The target is an archaeal DUF35 domain-containing protein.

Target sequence: MGEVSRFWRESVHRYRLMGNQCGNCKRIFFPPRDVCPICHRESIGKMKEFTLSGNGTIESFSVVHDVPPAFTRQRPYIIAIIRLDDGPSVTGQIVDSDPGEVEMGKRVTSVFRRVAQEGESGIIEYGYKFVLA

Starting antibody Fv, numbered sequentially along its heavy (H:) and light (L:) chains: VH: QVQLQQSGAELMKPGASVKISCKATGYTSTPSFIEWVKQRPGHGLEWIGEIYEPGGNTNYNEKFKGKATFTADTSSNTAYMQLSSLTSEDSAVYYCARLIVDDDNVVFYWGQGTSVTVSS VL: DIKMTQSPSSMYASLGERVTITCKASQDIYGYISWFQQKPGKSPKTLIYRASNLKDGVPSRFSGSGSGQDYSLTISSLEYEDMGIYYCLQNDGFISTFGSGTKLEIK

Computed backbone of the complex, before any changes:
Amino acid sequence: MGEVSRFWRESVHRYRLMGNQCGNCKRIFFPPRDVCPICHRESIGKMKEFTLSGNGTIESFSVVHDVPPAFTRQRPYIIAIIRLDDGPSVTGQIVDSDPGEVEMGKRVTSVFRRVAQEGESGIIEYGYKFVLA
Amino acid sequence: QVQLQQSGAELMKPGASVKISCKATGYTSTPSFIEWVKQRPGHGLEWIGEIYEPGGNTNYNEKFKGKATFTADTSSNTAYMQLSSLTSEDSAVYYCARLIVDDDNVVFYWGQGTSVTVSS
Amino acid sequence: DIKMTQSPSSMYASLGERVTITCKASQDIYGYISWFQQKPGKSPKTLIYRASNLKDGVPSRFSGSGSGQDYSLTISSLEYEDMGIYYCLQNDGFISTFGSGTKLEIK
């Protein structure tokens, strides 16, 4: 009840990992595609909005010490390629962990976090990040 | 090899609800769906719908909306189908099947079936 | 929903005979069709996927063909163990539909 219900509520009402699924081959894509890269023309009108689970595995990562100004408070900054269980691979930041805890093959789950702000008048960007599961 | 183990036979009263489980063993990282299929005695196969286990996304045959409800527990690799407001028309063998997607190939792997009998 | 018209509903055939079972879809399904065999008291067994691909472990006497709306399952030389009920299933789009089945009996 708690973890699953809270996850669905947060995913549905805010900035969730939103991809789509091809109705022909059933493959899931992120970011969403207008046409399935596998089925091509046959998939026109057959792409359905699909919320990804956000669970995946660290495929590779780098620890970045020389961060951009928008990420100064997040040093050291860990960037990873994550293979989502749903199929797609995404690039995302690993947060809430020391660099020594991060390894290839470890499990992660997505969370929503503030990403960046451009100056005082800049747009606040929100996005998904990942935590060790 | 992926294998599906369904819960055992059920004898139910009219108006009750029943929940059938479908547990997957032999894990794979390939995207998959659990398909639900009905077969009444002496009748053919009828597609009820499907659930994408990791995310819980569902598709239902319109005929079974309100009758069948799919859920999944990813921690146990088990999918569930609940049938509500049972009548004699719901007496059937119910199958789950794992749909494996690999490129544009769509391959079914079947469970052993669960018999549900609704007594009058 | 896409309607699948399967024929014949039943048939008798002799050992060694070539058997063909057909399914016609109400619209193009682009080869998104599977064929299954079901023996009495058993769950279905997948024979063919994506119209023409033979599933591993299925005898090579089984083959699938077709395109557009018209699809066939063929058994090149019937064997005693092939007795059972055969179903097609289309899974083009998000709603799947079975054919009504073909009962195959050997004389």
């Amino acid at each position: 009840m708690g973890e699953v219900s809270r996850f669905w509520r947060e995913s549905v009402h805010r900035y969730r990992l939103m991809g789509n699924q091809c109705g022909n081959c059933k493959r899931i894509f992120f970011p969403p595609r207008d046409v399935c890269p596998i089925c091509h023309r046959e998939s026109i009108g057959k792409m359905k909005e699909f919320t990804l689970s956000g669970n995946g595995t660290i495929e590779s990562f780098s620890v970045v010490h020389d961060v951009p100004p928008a990420f100064t408070r997040q040093r050291p900054y860990i960037i990873a390629i994550i293979r989502l269980d749903d199929g797609p691979s995404v690039t995302g930041q690993i947060v809430d962990s020391d660099p020594g805890e991060v390894e290839m093959g470890k499990r992660v789950t997505s969370v929503f976090r503030r990403v960046a702000q451009e100056g005082e008048s800049g747009i606040i960007e929100y996005g998904y990040k990942f935590v060790l599961a | 090899q992926v294998q599906l183990q369904q819960s055992g036979a059920e004898l139910m009263k009219p108006g009750a609800s029943v929940k059938i489980s479908c547990k997957a063993t032999g894990y794979t990282s390939t995207p998959s769906f659990i398909e639900w299929v009905k077969q009444r005695p002496g009748h053919g196969l009828e597609w009820i719908g499907e659930i994408y286990e990791p995310g819980g996304n569902t598709n239902y045959n319109e005929k079974f909306k309100g009758k069948a409800t799919f859920t999944a527990d990813t921690s146990s690799n088990t999918a569930y189908m609940q049938l509500s407001s049972l009548t004699s028309e719901d007496s059937a063998v119910y199958y789950c099947a794992r749909l494996i997607v690999d490129d544009d190939n769509v391959v079914f792997y079947w469970g052993q079936g669960t018999s549900v009998t609704v007594s009058s | 929903d896409i309607k699948m018209t399967q024929s014949p509903s039943s048939m008798y055939a002799s050992l060694g005979e070539r058997v063909t079972i057909t399914c016609k879809a109400s619209q193009d399904i682009y080869g998104y069709i599977s064929w299954f065999q079901q023996k009495p008291g058993k769950s279905p067994k997948t024979l063919i996927y994506r119209a023409s691909n033979l599933k591993d472990g299925v005898p090579s006497r089984f083959s699938g063909s077709g395109s557009g709306q018209d699809y066939s399952l063929t058994i090149s030389s019937l064997e005693y163990e092939d007795m059972g009920i055969y179903y097609c299933l289309q899974n083009d789009g998000f709603i799947s539909t079975f054919g009504s089945g073909t009962k195959l009996e050997i004389k």

All structures and binding outcomes below come from computed models of the complex and are not measurements.

The first design, H:F33T/L:F94D, ranks lower than the starting Fv, which serves as the running best. Both substitutions remove an aromatic ring, leaving a small polar side chain in CDR-H1 and a negative charge in CDR-L3. The loss of nonpolar surface may be the cost, but neither Fv is placed reliably on the target, so no contact can confirm this.

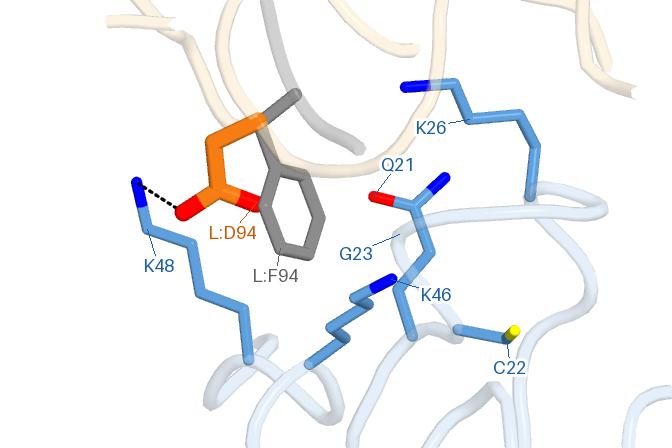
L:F94D is shown with the old side chain in gray, the new one in orange, and target residues including Q21, G23, K46 and K48 in blue. The close-ups each come from a single predicted structure, whose polar contacts are dashed; only those that persist from model to model count as bonds in the text.

With H:D102S/L:D92F, predicted affinity falls. An aspartate in CDR-H3 becomes a small neutral serine, and another in CDR-L3 becomes a bulky phenylalanine. The binding geometry is uncertain before and after, so the loss cannot be traced to a contact or assigned to either substitution.

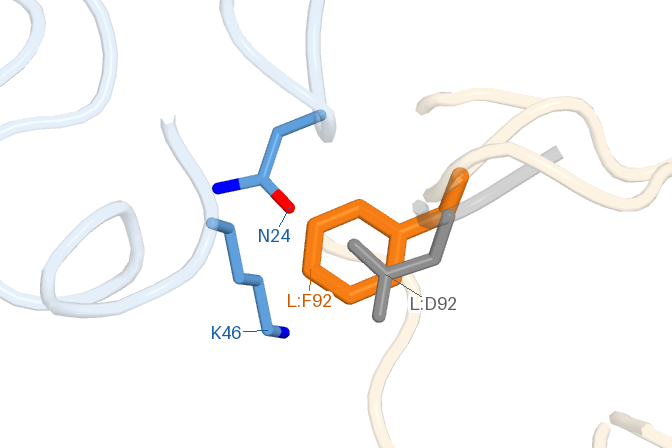
L:D92F is shown beside target N24 and K46.

The single substitution H:Y52K also ranks lower. It replaces an aromatic residue in CDR-H2 with a flexible, positively charged one. Here the result belongs to one change, but the model still offers no dependable interface to explain it. The starting Fv remains the running best.

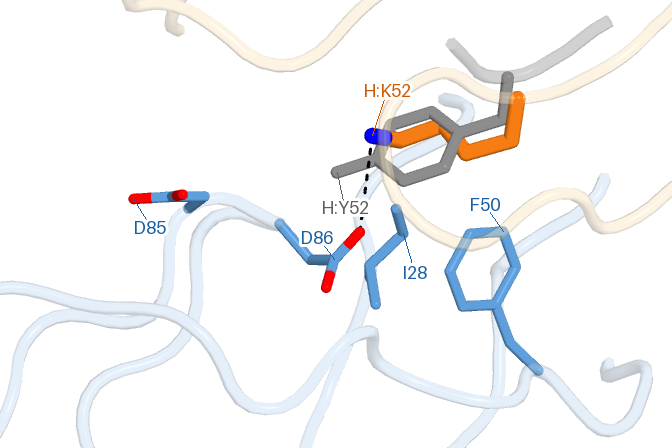
H:Y52K is shown with target I28, F50, D85 and D86.

Next comes H:V101P/H:D104E/L:Y30V, and predicted affinity falls again. In CDR-H3, proline restricts the backbone and glutamate lengthens an acidic side chain, while CDR-L1 loses an aromatic ring. Any of these could matter, and with the placement of the Fv unresolved, they cannot be told apart. None is kept.

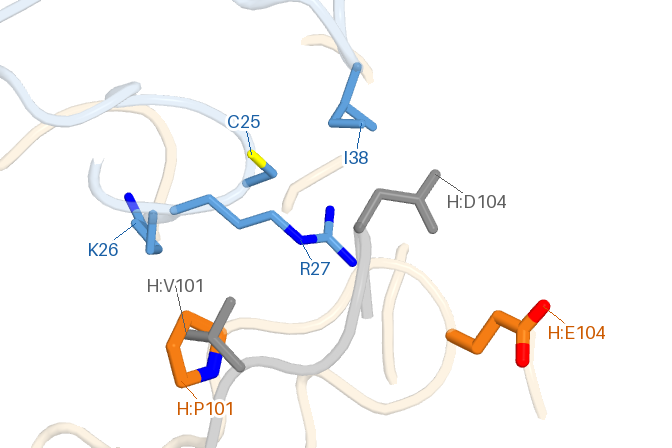
H:V101P and H:D104E are shown with target C25, K26, R27 and I38.

L:Y32K leaves the ranking about where it was. The new lysine in CDR-L1 rests against target N24, whereas the tyrosine had no reliably modelled position on the target. A recognizable contact therefore does not by itself mean a gain in predicted affinity, and the running best is unchanged.

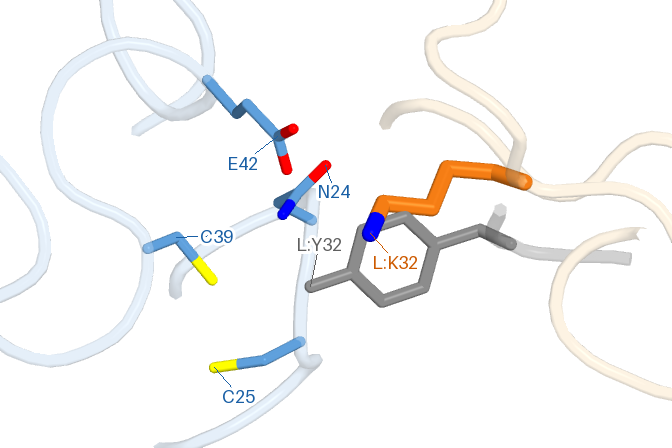
L:Y32K is shown with target N24, C25, C39 and E42.

The design carrying H:P31L ranks higher and becomes the running best. Where the proline version had no settled binding geometry, this one places the CDR-H1 leucine against target I28. Leucine and isoleucine are both branched hydrocarbons, well suited to shielding each other from water. Replacing proline also frees the backbone and restores its amide hydrogen. The gain is attributable to this one substitution, and it plausibly reflects the nonpolar contact, a more accommodating loop, or both.

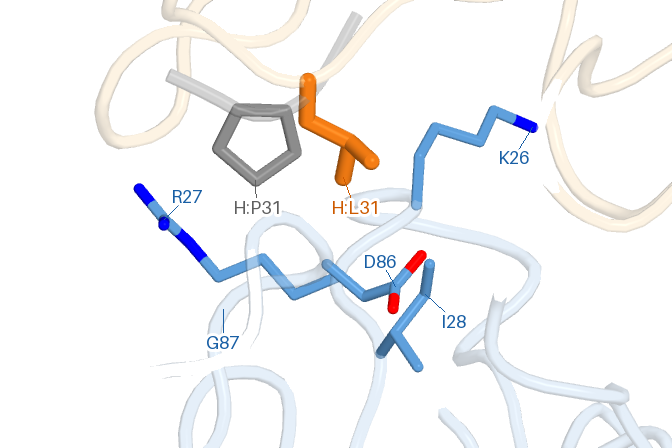
H:P31L is shown with target K26, R27, I28, D86 and G87.

On this new background, L:Y32D makes little difference to predicted affinity. The tyrosine lies against target N24 and C25, while the shorter aspartate only grazes N24. Elsewhere, L:R50 gains a hydrogen bond to the backbone of target N24. The new bond may offset the lost packing, or the ring may simply contribute little. The running best keeps its tyrosine.

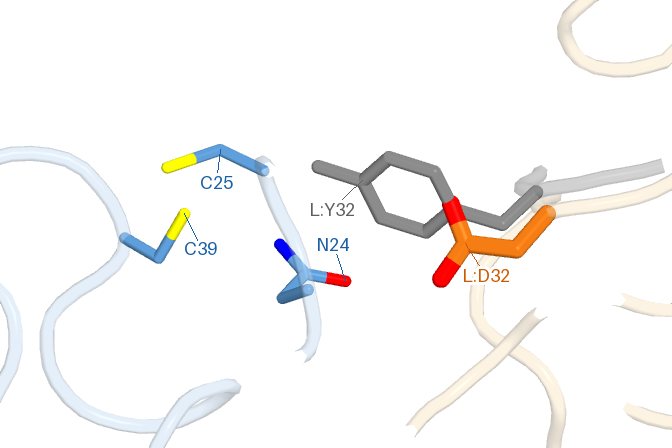
L:Y32D is shown with target N24, C25 and C39.

H:L31F/H:D103Y/L:Y32F ranks far lower. In the running best, H:L31 meets target I28, the backbone of H:D103 hydrogen-bonds to target R27, and L:Y32 covers target N24 and C25. After the substitutions, the Fv can no longer be placed with confidence. Phenylalanine is nonpolar like leucine, but its larger, rigid ring may not fit beside I28. With two other changes present, that is only a hypothesis, and all three are discarded.

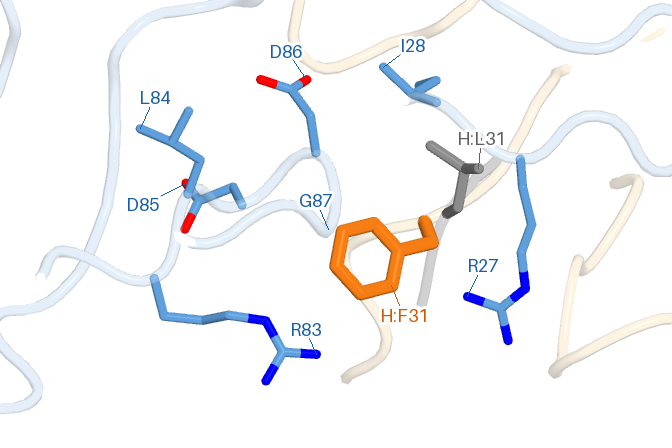
H:L31F is shown with target residues including R27, I28, D85 and D86.

Predicted affinity falls sharply with H:L31F/H:N57Y as well, leaving the running best as it is. Before the change, H:L31 contacts target I28, and H:N57 in CDR-H2 sits against target F50 while hydrogen-bonding to the backbone of target T51. Afterward, the binding geometry is again uncertain. H:L31F is common to both large losses, which strengthens the suspicion against it. It is not tested alone, however, and tyrosine at H:57 could do its own damage, since it is unlikely to reproduce a bond made by a short amide.

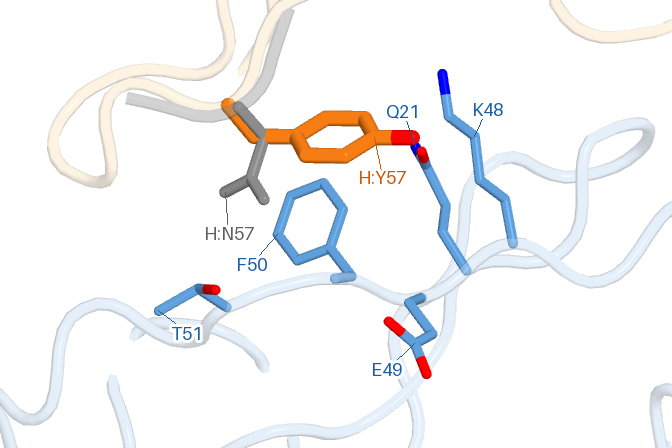
H:N57Y, overlaid on the earlier design's pose, is shown with target Q21, K48, E49, F50 and T51.

H:P54Q/H:D102Q/H:D103Q ranks about level with the running best and is not kept. At H:54, a marginal contact with target S53 gives way to a hydrogen bond to target D85. Position H:102 only brushes target R27 with either side chain, and H:103 retains its bond to R27, understandably so because it uses its backbone. The two negative charges seem dispensable here despite the nearby arginine, although the new hydrogen bond could be masking a cost.

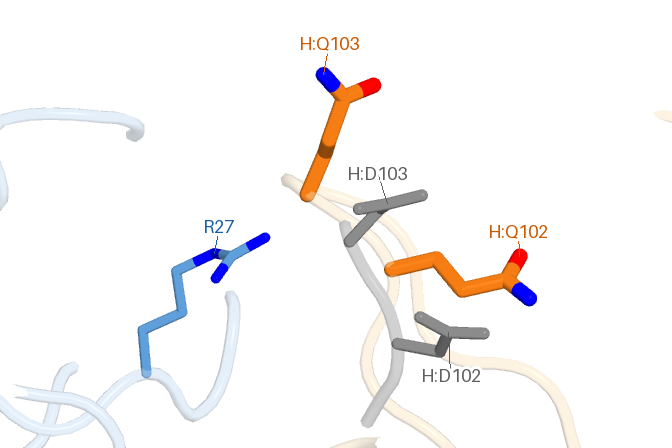
H:D102Q and H:D103Q are shown beside target R27.

With H:S29H/H:V106Q, predicted affinity rises, and both substitutions enter the running best. Neither serine nor histidine at H:29 makes a persistent target contact in this comparison. In CDR-H3, the valine only skims target C25 and K26, whereas glutamine lies along K26 and hydrogen-bonds to the backbone of target N24. A longer side chain with an amide tip is well suited to reaching the exposed backbone of a loop. The contacts thus point toward H:V106Q, though this pair does not isolate its effect.

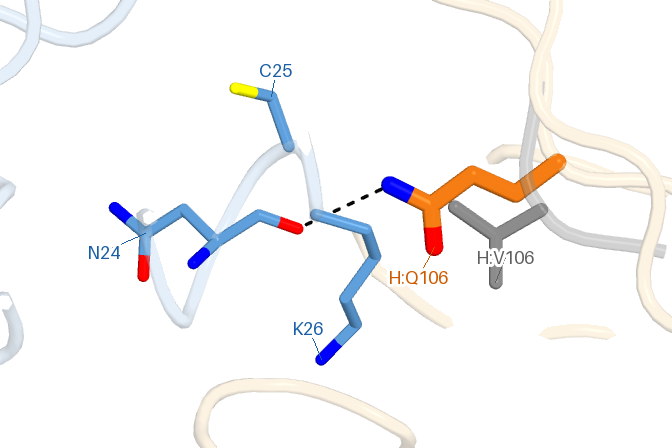
H:V106Q is shown with target N24, C25 and K26.

L:Y32D, applied to the updated running best, produces no clear change in rank. The tyrosine's contact with target N24 dwindles to a slight touch, this time with no new bond appearing elsewhere. That favors the idea that the ring adds little to predicted affinity. The substitution is not carried forward from this design.

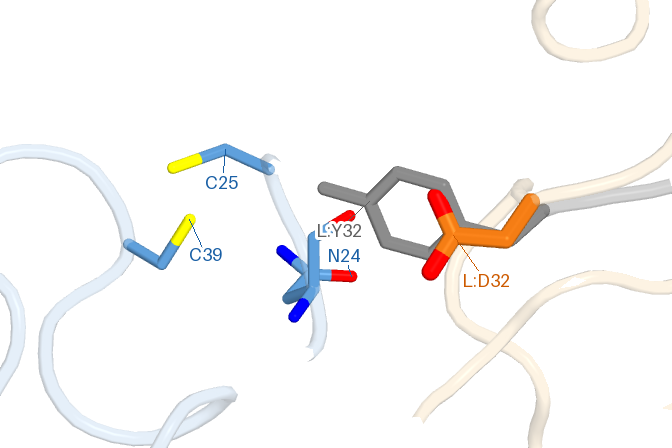
L:Y32D is shown near target N24, C25 and C39.

The design with L:F94Y ranks lower. The CDR-L3 phenylalanine nestles among target Q21, C22, G23, K46 and K48. Tyrosine keeps the packing with G23 and K48 and makes hydrogen bonds to the backbones of Q21, G23, K46 and K48, which looks attractive locally. The heavy chain's contacts change too, however. H:H29 and H:P54 gain contacts with target R107 and S53, respectively, but H:Y52 loses its packing against target I28 and D86, and H:D103 loses its backbone bond to target R27. Accommodating the hydroxyl may shift the whole Fv, and its new bonds may do little more than replace those it would make with water. Phenylalanine stays.

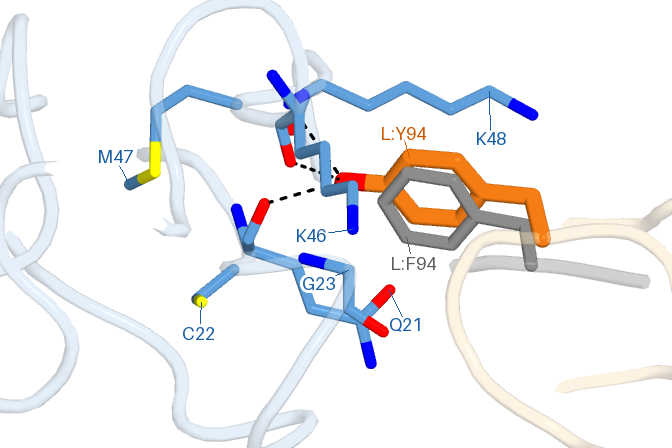
L:F94Y is shown with target Q21, C22, G23, K46, M47 and K48.

H:Y52N/L:D92H ranks higher and takes over as the running best. The tyrosine at H:52 contacts target I28, F50 and D86 and hydrogen-bonds to D86, while the smaller asparagine keeps only the F50 contact. At L:92, a salt bridge to target K46 is replaced by a histidine that hydrogen-bonds to both K46 and target N24 and leans against N24.

Other contacts rearrange as well. H:L31 gains a backbone-to-backbone hydrogen bond with target D85, H:N57 bonds to the backbone of target T51, and H:H29 meets target R107. Meanwhile, H:F33 leaves target K26, and H:D103 loses both its backbone bond and its salt bridge to target R27. One reading is that the smaller residue lets the first two heavy-chain loops settle more favorably while histidine links two target loops. Neither substitution can be credited alone, but together they show that predicted affinity can rise even as salt bridges disappear.

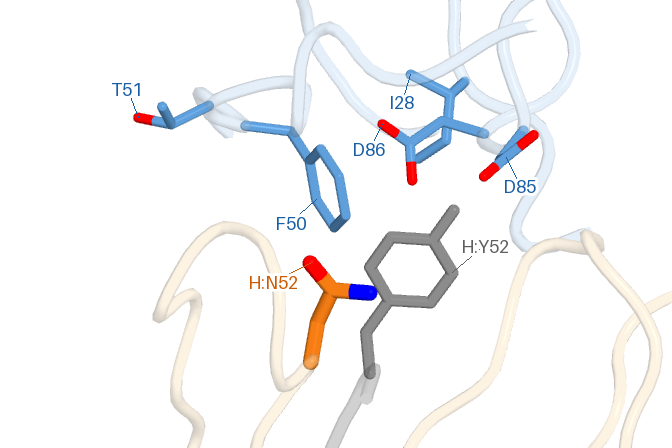
H:Y52N is shown with target I28, F50, T51, D85 and D86.

For H:P54G/H:N105M/L:Y32D, predicted affinity rises, so all three substitutions are carried forward. Glycine largely gives up the proline's contact with target S53, and H:105 has no lasting target contact as either residue. The aspartate at L:32 only grazes target N24, where tyrosine covered N24 and C25. H:Q106 also loses its contact with target K26 and a hydrogen bond to the backbone of target C25. These contacts do not explain the gain. Since L:Y32D is neutral on earlier backgrounds, the heavy-chain changes may be responsible, perhaps through loop conformation.

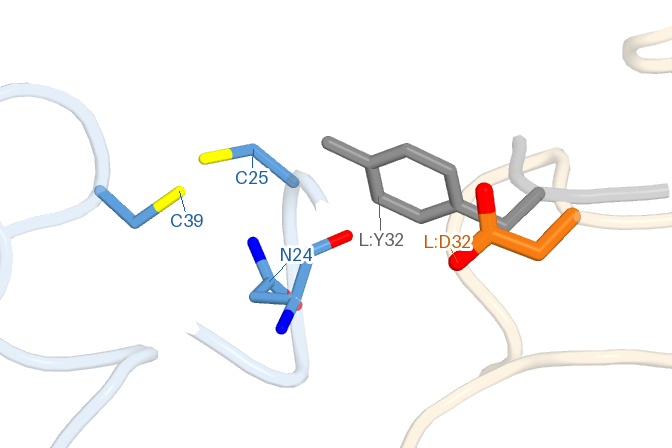
L:Y32D is shown alongside target N24, C25 and C39.

L:N91G leaves predicted affinity essentially unchanged and is not adopted. This CDR-L3 position hydrogen-bonds to target K26 through its backbone, so the bond survives removal of the side chain. H:H29 gains a hydrogen bond to target R107 and L:D32 gains a salt bridge to target K26, with no evident net benefit.

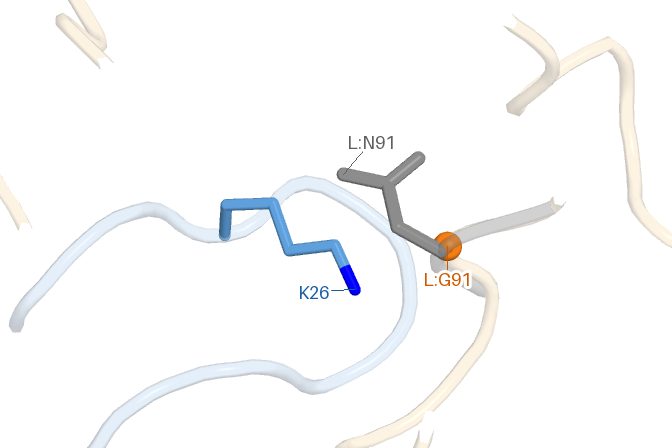
L:N91G is shown beside target K26.

The best design overall is H:S29H/H:P31L/H:Y52N/H:P54G/H:N105M/H:V106Q/L:Y32D/L:D92H. It ranks far higher than the starting Fv, and its interface is predicted with confidence.

Final sequence: VH: QVQLQQSGAELMKPGASVKISCKATGYTHTLSFIEWVKQRPGHGLEWIGEINEGGGNTNYNEKFKGKATFTADTSSNTAYMQLSSLTSEDSAVYYCARLIVDDDMQVFYWGQGTSVTVSS VL: DIKMTQSPSSMYASLGERVTITCKASQDIYGDISWFQQKPGKSPKTLIYRASNLKDGVPSRFSGSGSGQDYSLTISSLEYEDMGIYYCLQNHGFISTFGSGTKLEIK

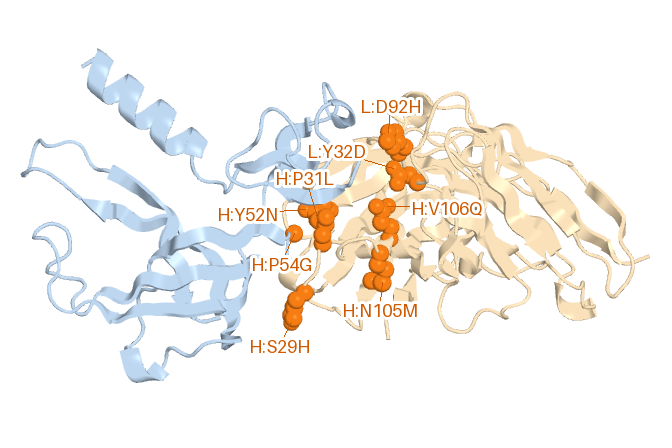
The whole final complex is shown with the target in pale blue, the binder in pale orange, and side chains that differ from the start as orange spheres.

Against this target, the predictions favor a heavy chain that covers the nonpolar residues I28 and F50. Leucine at H:31 is the best-supported choice, contacting target I28, F50 and D86 while its backbone pairs with that of target D85. The aromatic H:F33 and the compact amides H:N52 and H:N57 also gather around target F50. Polar contacts border this patch, with H:N57 bonding to the backbone of target T51, and H:N59 and the backbone of H:T58 bonding to target K48. H:H29 rests against target R107.

In the light chain, the models favor phenylalanine at L:94, against target Q21, G23, K46 and K48, and a hydrogen-bonding histidine at L:92, between target N24 and K46. The backbones of L:N91 and L:G93 bond to target K26, the latter also pairs with the backbone of target G23, and the aromatic L:Y30 meets target E42. Position L:32 tolerates quite different side chains, and L:91 tolerates having none.

The predictions argue against proline at H:31, tyrosine at L:94 and, at least in the starting Fv, lysine at H:52. Aromatic replacements at H:31 and H:57 are also suspect, although they appear only in combinations. Overall, predicted affinity here seems to depend more on side chains of suitable size and on backbone pairing than on simply adding hydrogen bonds or salt bridges.